# Mutating a nanobody against a viral head-tail joining protein

The starting nanobody meets its target, a head-tail joining protein from a viral metagenome, with both loops and framework.

Target: MSEPAVLELELPLERFNMVAAGLQFVIGRPDTEEWLYLLWDKHFDEVLCRCGDMTARVKCVRVFYDDHIKLNKWRIELGKVIATENWGEANPVDIILESTVLG

Starting nanobody: QVKLQESGGGLVQPGESLTLSCAVSVRDFRINAMGWYRQAPGKQREMVASISSYGSILYLDSVKGRFTVSRDNTKNTVKLQMNSLKPEDTAIYYCNAIYQDYEPPKFYWGQGTQVTVSS

The two are predicted to dock like this:
Amino acid sequence: MSEPAVLELELPLERFNMVAAGLQFVIGRPDTEEWLYLLWDKHFDEVLCRCGDMTARVKCVRVFYDDHIKLNKWRIELGKVIATENWGEANPVDIILESTVLG
Amino acid sequence: QVKLQESGGGLVQPGESLTLSCAVSVRDFRINAMGWYRQAPGKQREMVASISSYGSILYLDSVKGRFTVSRDNTKNTVKLQMNSLKPEDTAIYYCNAIYQDYEPPKFYWGQGTQVTVSS
């Protein structure tokens, strides 16, 4: 049985909640040697996001480098949420409102 | 400046239909998700439907099977087809757009359009 290729990401709580709720559609990462090593010329089937003991597994639509944006030029596009572990369900509006207040 | 313009609200009888439409006035960046939220008098704003640029869709449980959200990817336009309307659907409906190309994510709201279903 083949296993999916998985990209693992650690996320802060606010971002993790958006991923787990299906409201995070892209994650940006900086143009550093670490991210180049992890992402360049790689294929991923899924993204496994973590925050403490919580996990969210999501489809990986694609990973690409966008030279036309100013920051976080590595783009990780997310699809469907496959599964979560240890995550209490949050109201999606509350997640959005908390992000608006902080920003 | 991102602006959202809703249209299509109104007064209808139970069982009738309405189509809401929302267009985003900016043209040079990708909106990662668009959707519809509503707020009835005395209640908190709640998500009704959301659709991503890749076609992922979420619905409020009470509207599943009655409401359909769709998105025109070329125009950054989202529509909400509301069928079999009930008095409990009475609310101000707000269009929402989510921009996530940069941190922190940005959330944009329209001015709202009133939907009233007579009892």

Residues are numbered sequentially along each chain, not by an antibody scheme. In CDR1 and CDR2, A33 and S52 rest against target F25, and Y54 against target E77. In CDR3, Q100 hydrogen-bonds to the target backbone, D101 and E103 form salt bridges with target R75 and R15, and P105 and F107 touch target M18. F107 also joins framework Y37 and W109 around target I96.

All structures and binding effects here are computed, not measured. Each round mutates the nanobody's parent sequence, meaning the best design so far, and is compared with it.

## Round 1: S52D

S52 in CDR2 lies against target F25. Aspartate here is predicted to impair binding severely, and no reliable pose emerges. A likely cause is the cost of burying a charge beside an aromatic ring. Serine stays.

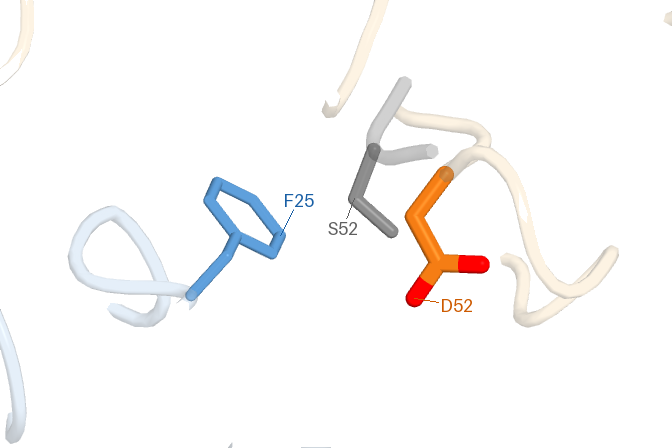
S52D beside target F25, with the old side chain gray, the new one orange and target residues blue. The close-ups each come from a single predicted structure, whose polar contacts are dashed; the discussion ignores those that don't recur across predictions.

## Round 2: A33W

A33 in CDR1 also touches target F25. With tryptophan, predicted affinity decreases, and the complex cannot be placed with confidence. The indole probably needs more room than this spot offers, so alanine is kept.

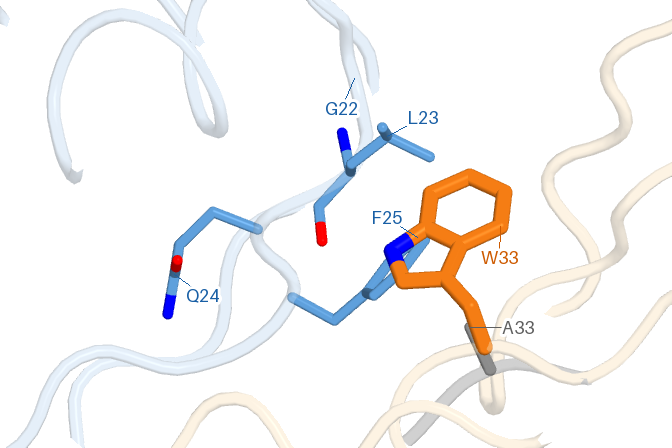
A33W laid onto the parent's pose, near target G22, L23, Q24 and F25.

## Round 3: F107V

F107 in CDR3 contacts target M18, I96 and S99. Valine leaves predicted binding about the same and is not adopted. It reaches only I96, but nanobody I98 picks up M18 and Q100 gains a backbone hydrogen bond to target R15, which may compensate.

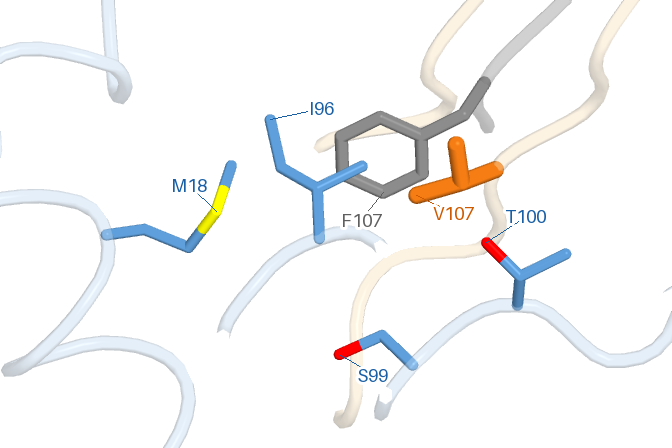
F107V with target M18, I96, S99 and T100.

## Round 4: Y102G and F107W

In CDR3, Y102 touches target I69 and hydrogen-bonds to the backbone of target K70, while F107 covers target M18, I96 and S99. The pair is computed to be favorable and enters the parent sequence.

The pose shifts. W107 extends to target T100 and V101, and hydrogen-bonds to the I96 backbone, something phenylalanine's ring cannot do. The backbones of G102 and nanobody Y99 bond to target R15. Glycine's flexibility and the larger ring could both help, but their effects cannot be separated.

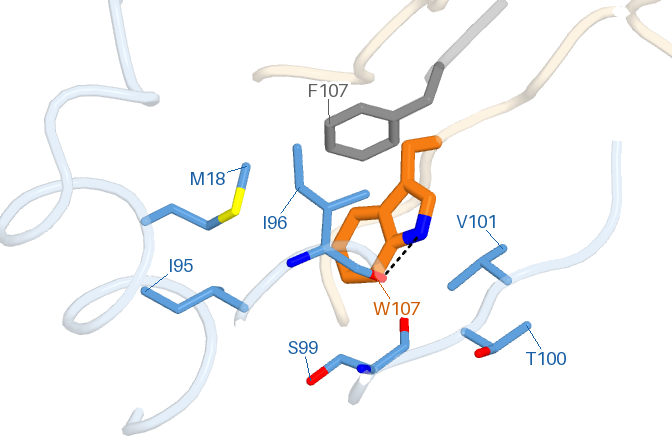
F107W among target M18, I95, I96, S99, T100 and V101.

## Round 5: S53P

S53 in CDR2 has no consistent contact with the target. Proline gives a predicted gain and is carried forward. It rests on target V26, while nanobody S56 leaves target F25. Besides adding nonpolar surface, proline restricts the backbone and may hold the loop in a useful shape.

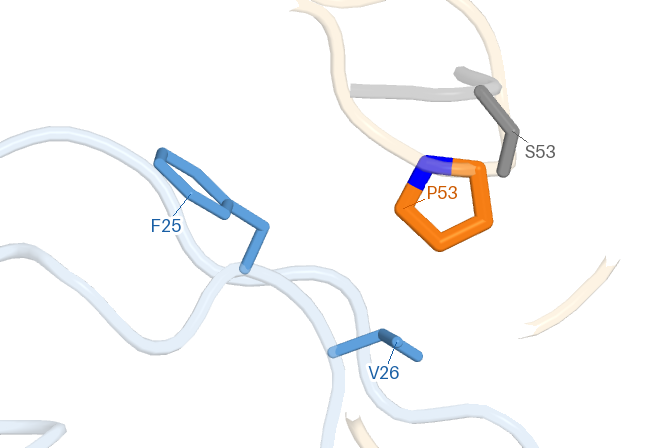
S53P next to target F25 and V26.

## Round 6: I31D, P53W and N96F

I31 in CDR1 touches target I69, P53 touches target V26, and N96 in CDR3 grazes target I96. This variant is less likely to bind, by the model, and is dropped.

D31 forms a salt bridge with target R75, but neither new aromatic finds a steady partner, and W107 loses target M18. The lost packing may outweigh the charge pair, though no single mutation can be blamed.

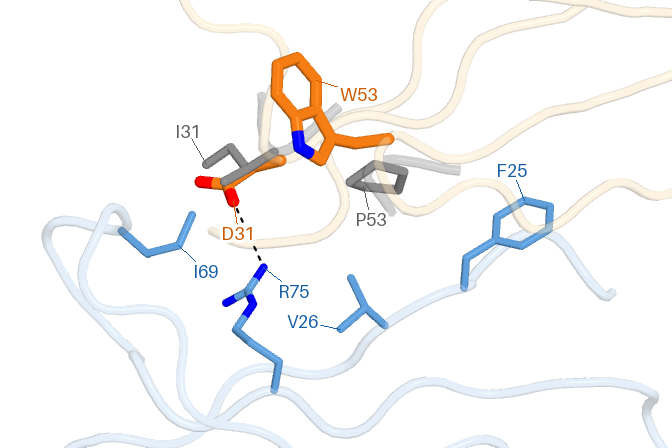
I31D and P53W with target F25, V26, I69 and R75.

## Round 7: Y99W

Y99 in CDR3 only brushes target R15. Tryptophan is computed to be roughly neutral, so the parent stands. W99 bonds to R15 through its backbone, which suggests that the larger ring itself has little to engage.

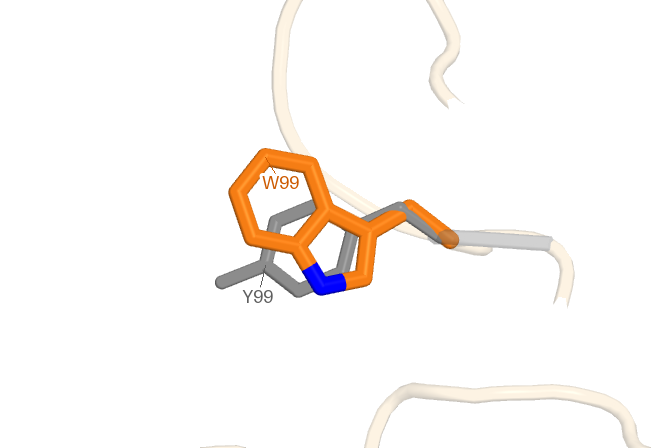
Y99W, with no target residue close enough to be drawn.

## Round 8: Y54K

Y54 in CDR2 now lies against target V26 and F64 and hydrogen-bonds to target D66 and R75. Lysine brings a large predicted loss, with no dependable pose, and is discarded. It could in principle pair with D66, but it lacks the flat ring and would put positive charge near R75.

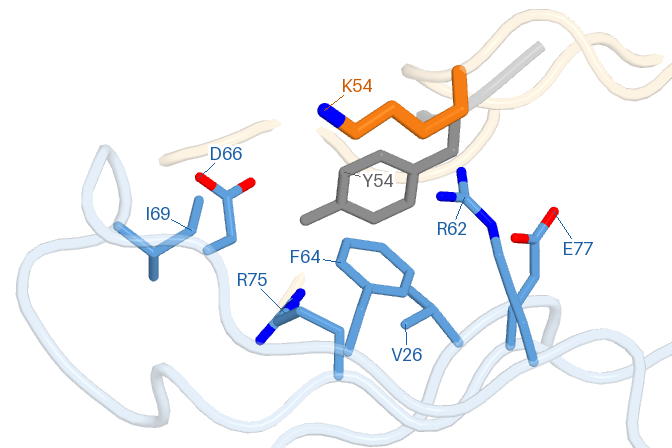
Y54K laid onto the parent's pose, near target V26, F64, D66 and R75.

## Round 9: Q100N, D101E and W107F

In CDR3, Q100 hydrogen-bonds along target residues L23 to V26, and D101 pairs with target R75. W107 covers target M18 and I96 and bonds to I96 and T100. Predicted affinity decreases sharply, and none of the three is kept.

E101 retains the salt bridge, but N100 bonds to target R15 and Q24 instead of following the backbone, and F107 makes no hydrogen bonds. Asparagine may be too short, although the other mutations could contribute.

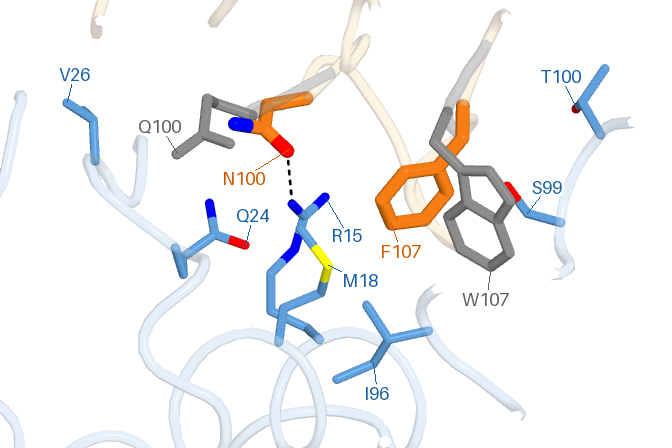
Q100N and W107F with target R15, M18, Q24, V26 and I96.

## Round 10: Y54R, P105G and Y108I

Y54 engages target V26, F64, D66 and R75. In CDR3, P105 sits against target E14, R15 and M18, while Y108 has no stable contact. The set is computed to be strongly unfavorable, yields no trustworthy pose and is dropped. Arginine may share lysine's problem at 54, and glycine may loosen CDR3, but the causes are entangled.

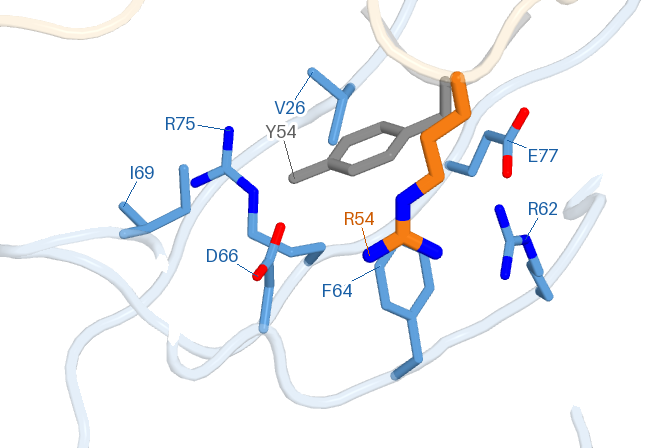
Y54R laid onto the parent's pose, near target V26, F64, D66 and R75.

## Round 11: P104N

P104 in CDR3 makes only glancing contact with target E14 and R15. Asparagine is predicted to impair binding, so proline remains. N104 gains a backbone hydrogen bond to R15, but neighboring E103 loses its salt bridge to that arginine. Proline may serve mainly to position its neighbor.

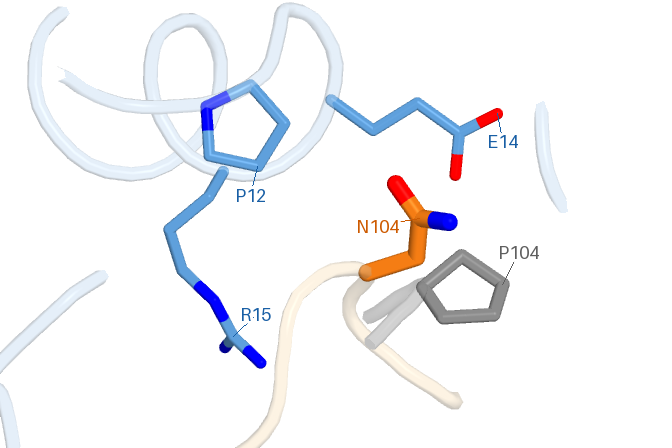
P104N near target P12, E14 and R15.

## Round 12: I98V

I98 in CDR3 packs against target L23. Trimming it to valine produces a predicted loss, and isoleucine is retained. V98 touches target M18 instead, while nanobody Q100 loses its bond to the L23 backbone and its packing against target Q24. The extra carbon seems to help seat this part of the loop.

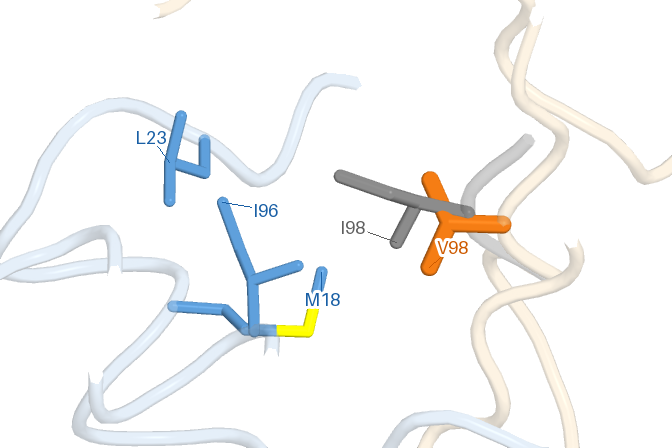
I98V with target M18, L23 and I96.

## Round 13: P105H

P105 nestles against target E14, R15 and M18. With histidine, the nanobody is much less likely to bind, by the model, and the parent is unchanged. H105 merely skims E14. Proline's compact, rigid ring probably fits this helix surface in a way that the larger, polar imidazole cannot.

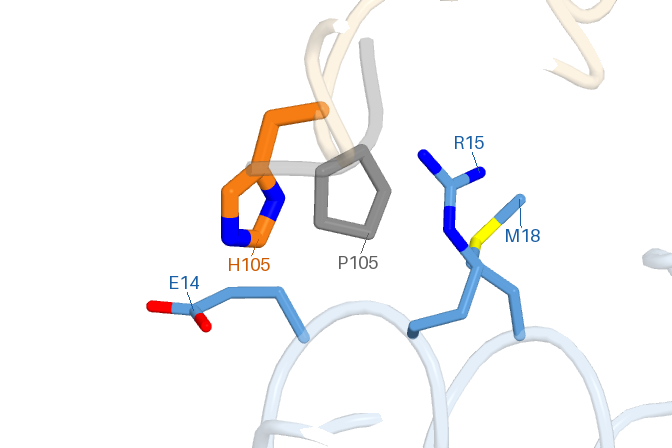
P105H beside target E14, R15 and M18.

## Round 14: F29L, I31T and N32Y

Of these CDR1 residues, only I31 has a steady contact, with target I69. Predicted affinity increases, and all three mutations join the parent sequence.

T31 hardly reaches I69, L29 and Y32 make no lasting contact, and nanobody P53 loses target V26. The contacts do not explain the gain, and no one mutation can be credited.

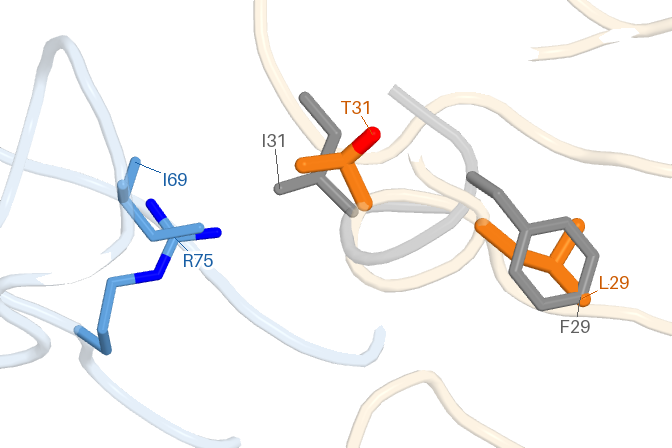
I31T and F29L, with target I69 and R75.

## Round 15: Y99H

Y99 still sits at the fringe of target R15. Histidine is predicted to improve binding and is carried forward. It touches R15 just as lightly, though nanobody W107 now reaches target I95. Since tryptophan here was computed to be neutral, any benefit may be an indirect effect of the smaller ring on CDR3.

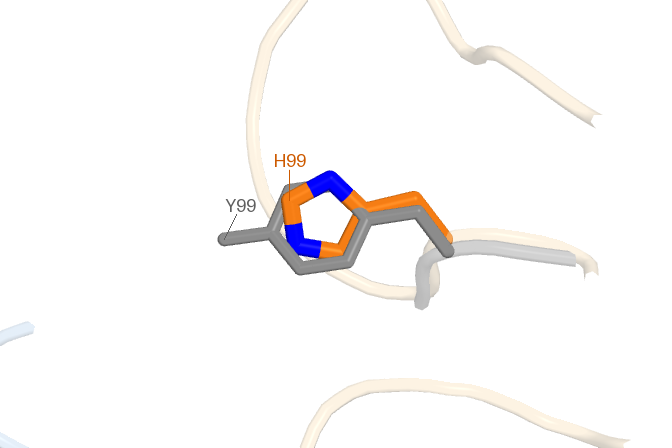
Y99H, with no target residue near enough to appear.

## Round 16: E103D and W107F

E103 both packs against target R15 and forms a salt bridge with it. W107 covers target M18, I95, I96 and S99 and bonds to the I96 backbone. The pair is computed to be unfavorable and is not kept.

D103 preserves the salt bridge without the packing, while F107 loses I95 and the hydrogen bond. Either loss could be responsible.

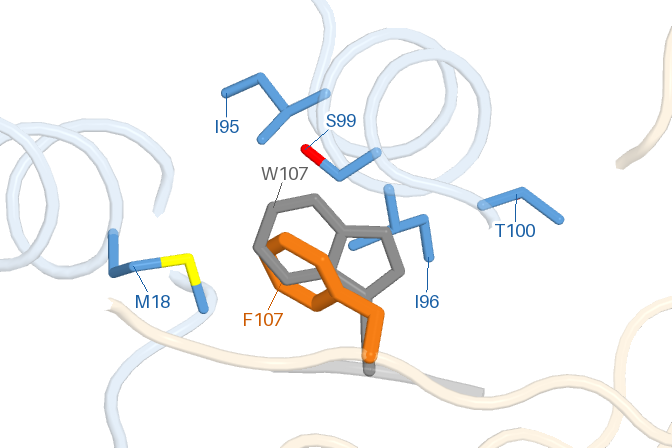
W107F with target M18, I95, I96, S99 and T100.

## Round 17: Y54W

Y54 contacts target V26, F64, D66 and R75, hydrogen-bonding to the last two. Tryptophan causes a steep predicted loss, so tyrosine stays. W54 touches V26, F64 and target E77, but the hydrogen bonds disappear. Taken with lysine, this suggests that the site needs both a ring and a well-placed hydroxyl.

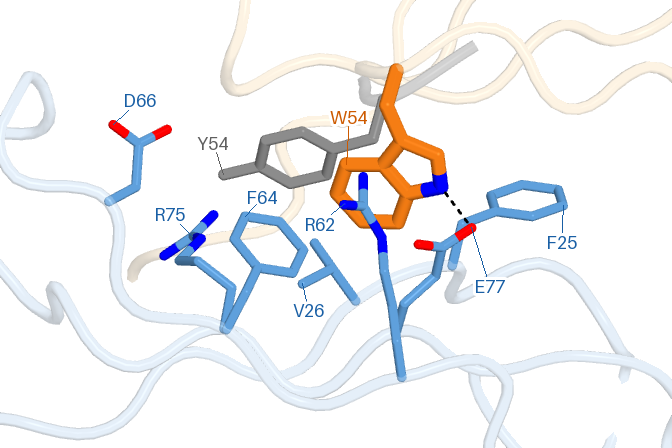
Y54W among target V26, F64, D66, R75 and E77.

## Round 18: D101N

D101 forms a salt bridge with target R75 and a backbone hydrogen bond to target R15. With asparagine, predicted affinity decreases, and aspartate is retained. N101 still hydrogen-bonds to R75, but the salt bridge and the R15 bond are gone. The side chains are similar in size, so charge is the likely difference.

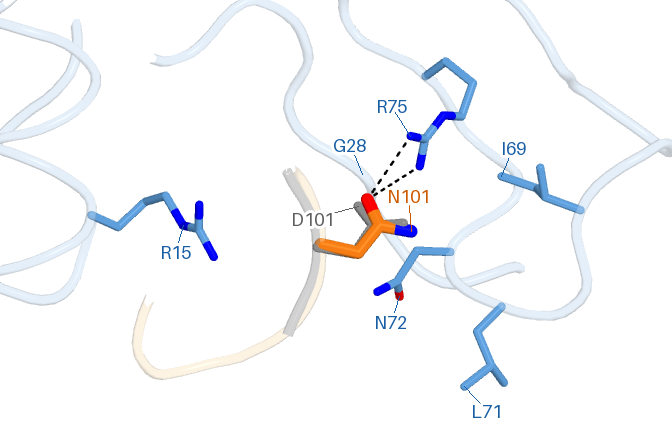
D101N with target R15, N72 and R75.

## The final design

The best design comes from round 15 and carries F29L, I31T, N32Y, S53P, Y99H, Y102G and F107W. It is predicted to bind far better than the starting nanobody, with a confidently modelled interface.

Final nanobody: QVKLQESGGGLVQPGESLTLSCAVSVRDLRTYAMGWYRQAPGKQREMVASISPYGSILYLDSVKGRFTVSRDNTKNTVKLQMNSLKPEDTAIYYCNAIHQDGEPPKWYWGQGTQVTVSS

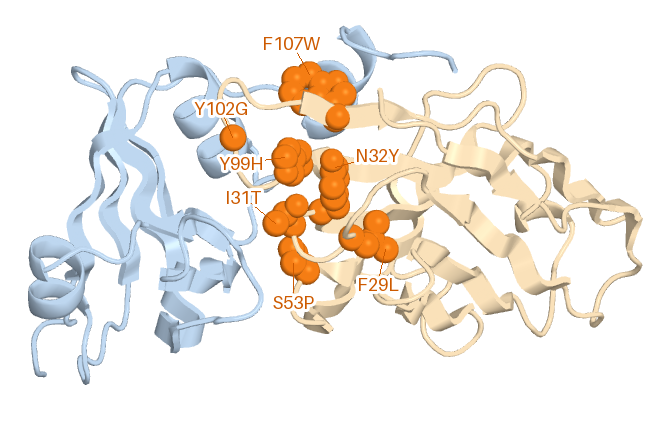
The final complex, with the target pale blue, the nanobody pale orange and side chains that differ from the start as orange spheres.

## What this target wants from a binder

Around target F25, the predictions favor small, uncharged residues at nanobody positions 33 and 52. Position 54 calls for tyrosine, whose ring meets target V26 and F64 while it hydrogen-bonds to D66 and R75. Proline is favored at 53, perhaps for loop shape.

In CDR3, the predictions favor I98 against target L23, Q100 along the adjoining backbone, and acidic side chains at 101 and 103 facing target R75 and R15. Prolines suit 104 and 105, and histidine suits 99. W107 covers the hydrophobic patch at target M18, I95 and I96, with framework Y37 and W109 also on I96. Its advantage appears only together with G102, and the CDR1 mutations likewise count only as a set.

The predictions argue against bulk at 33, negative charge at 52, replacing Y54 or either CDR3 proline, shortening I98 and neutralizing D101. Even conservative swaps can lower predicted affinity, and a new salt bridge or hydrogen bond does not guarantee a predicted gain when existing contacts are lost.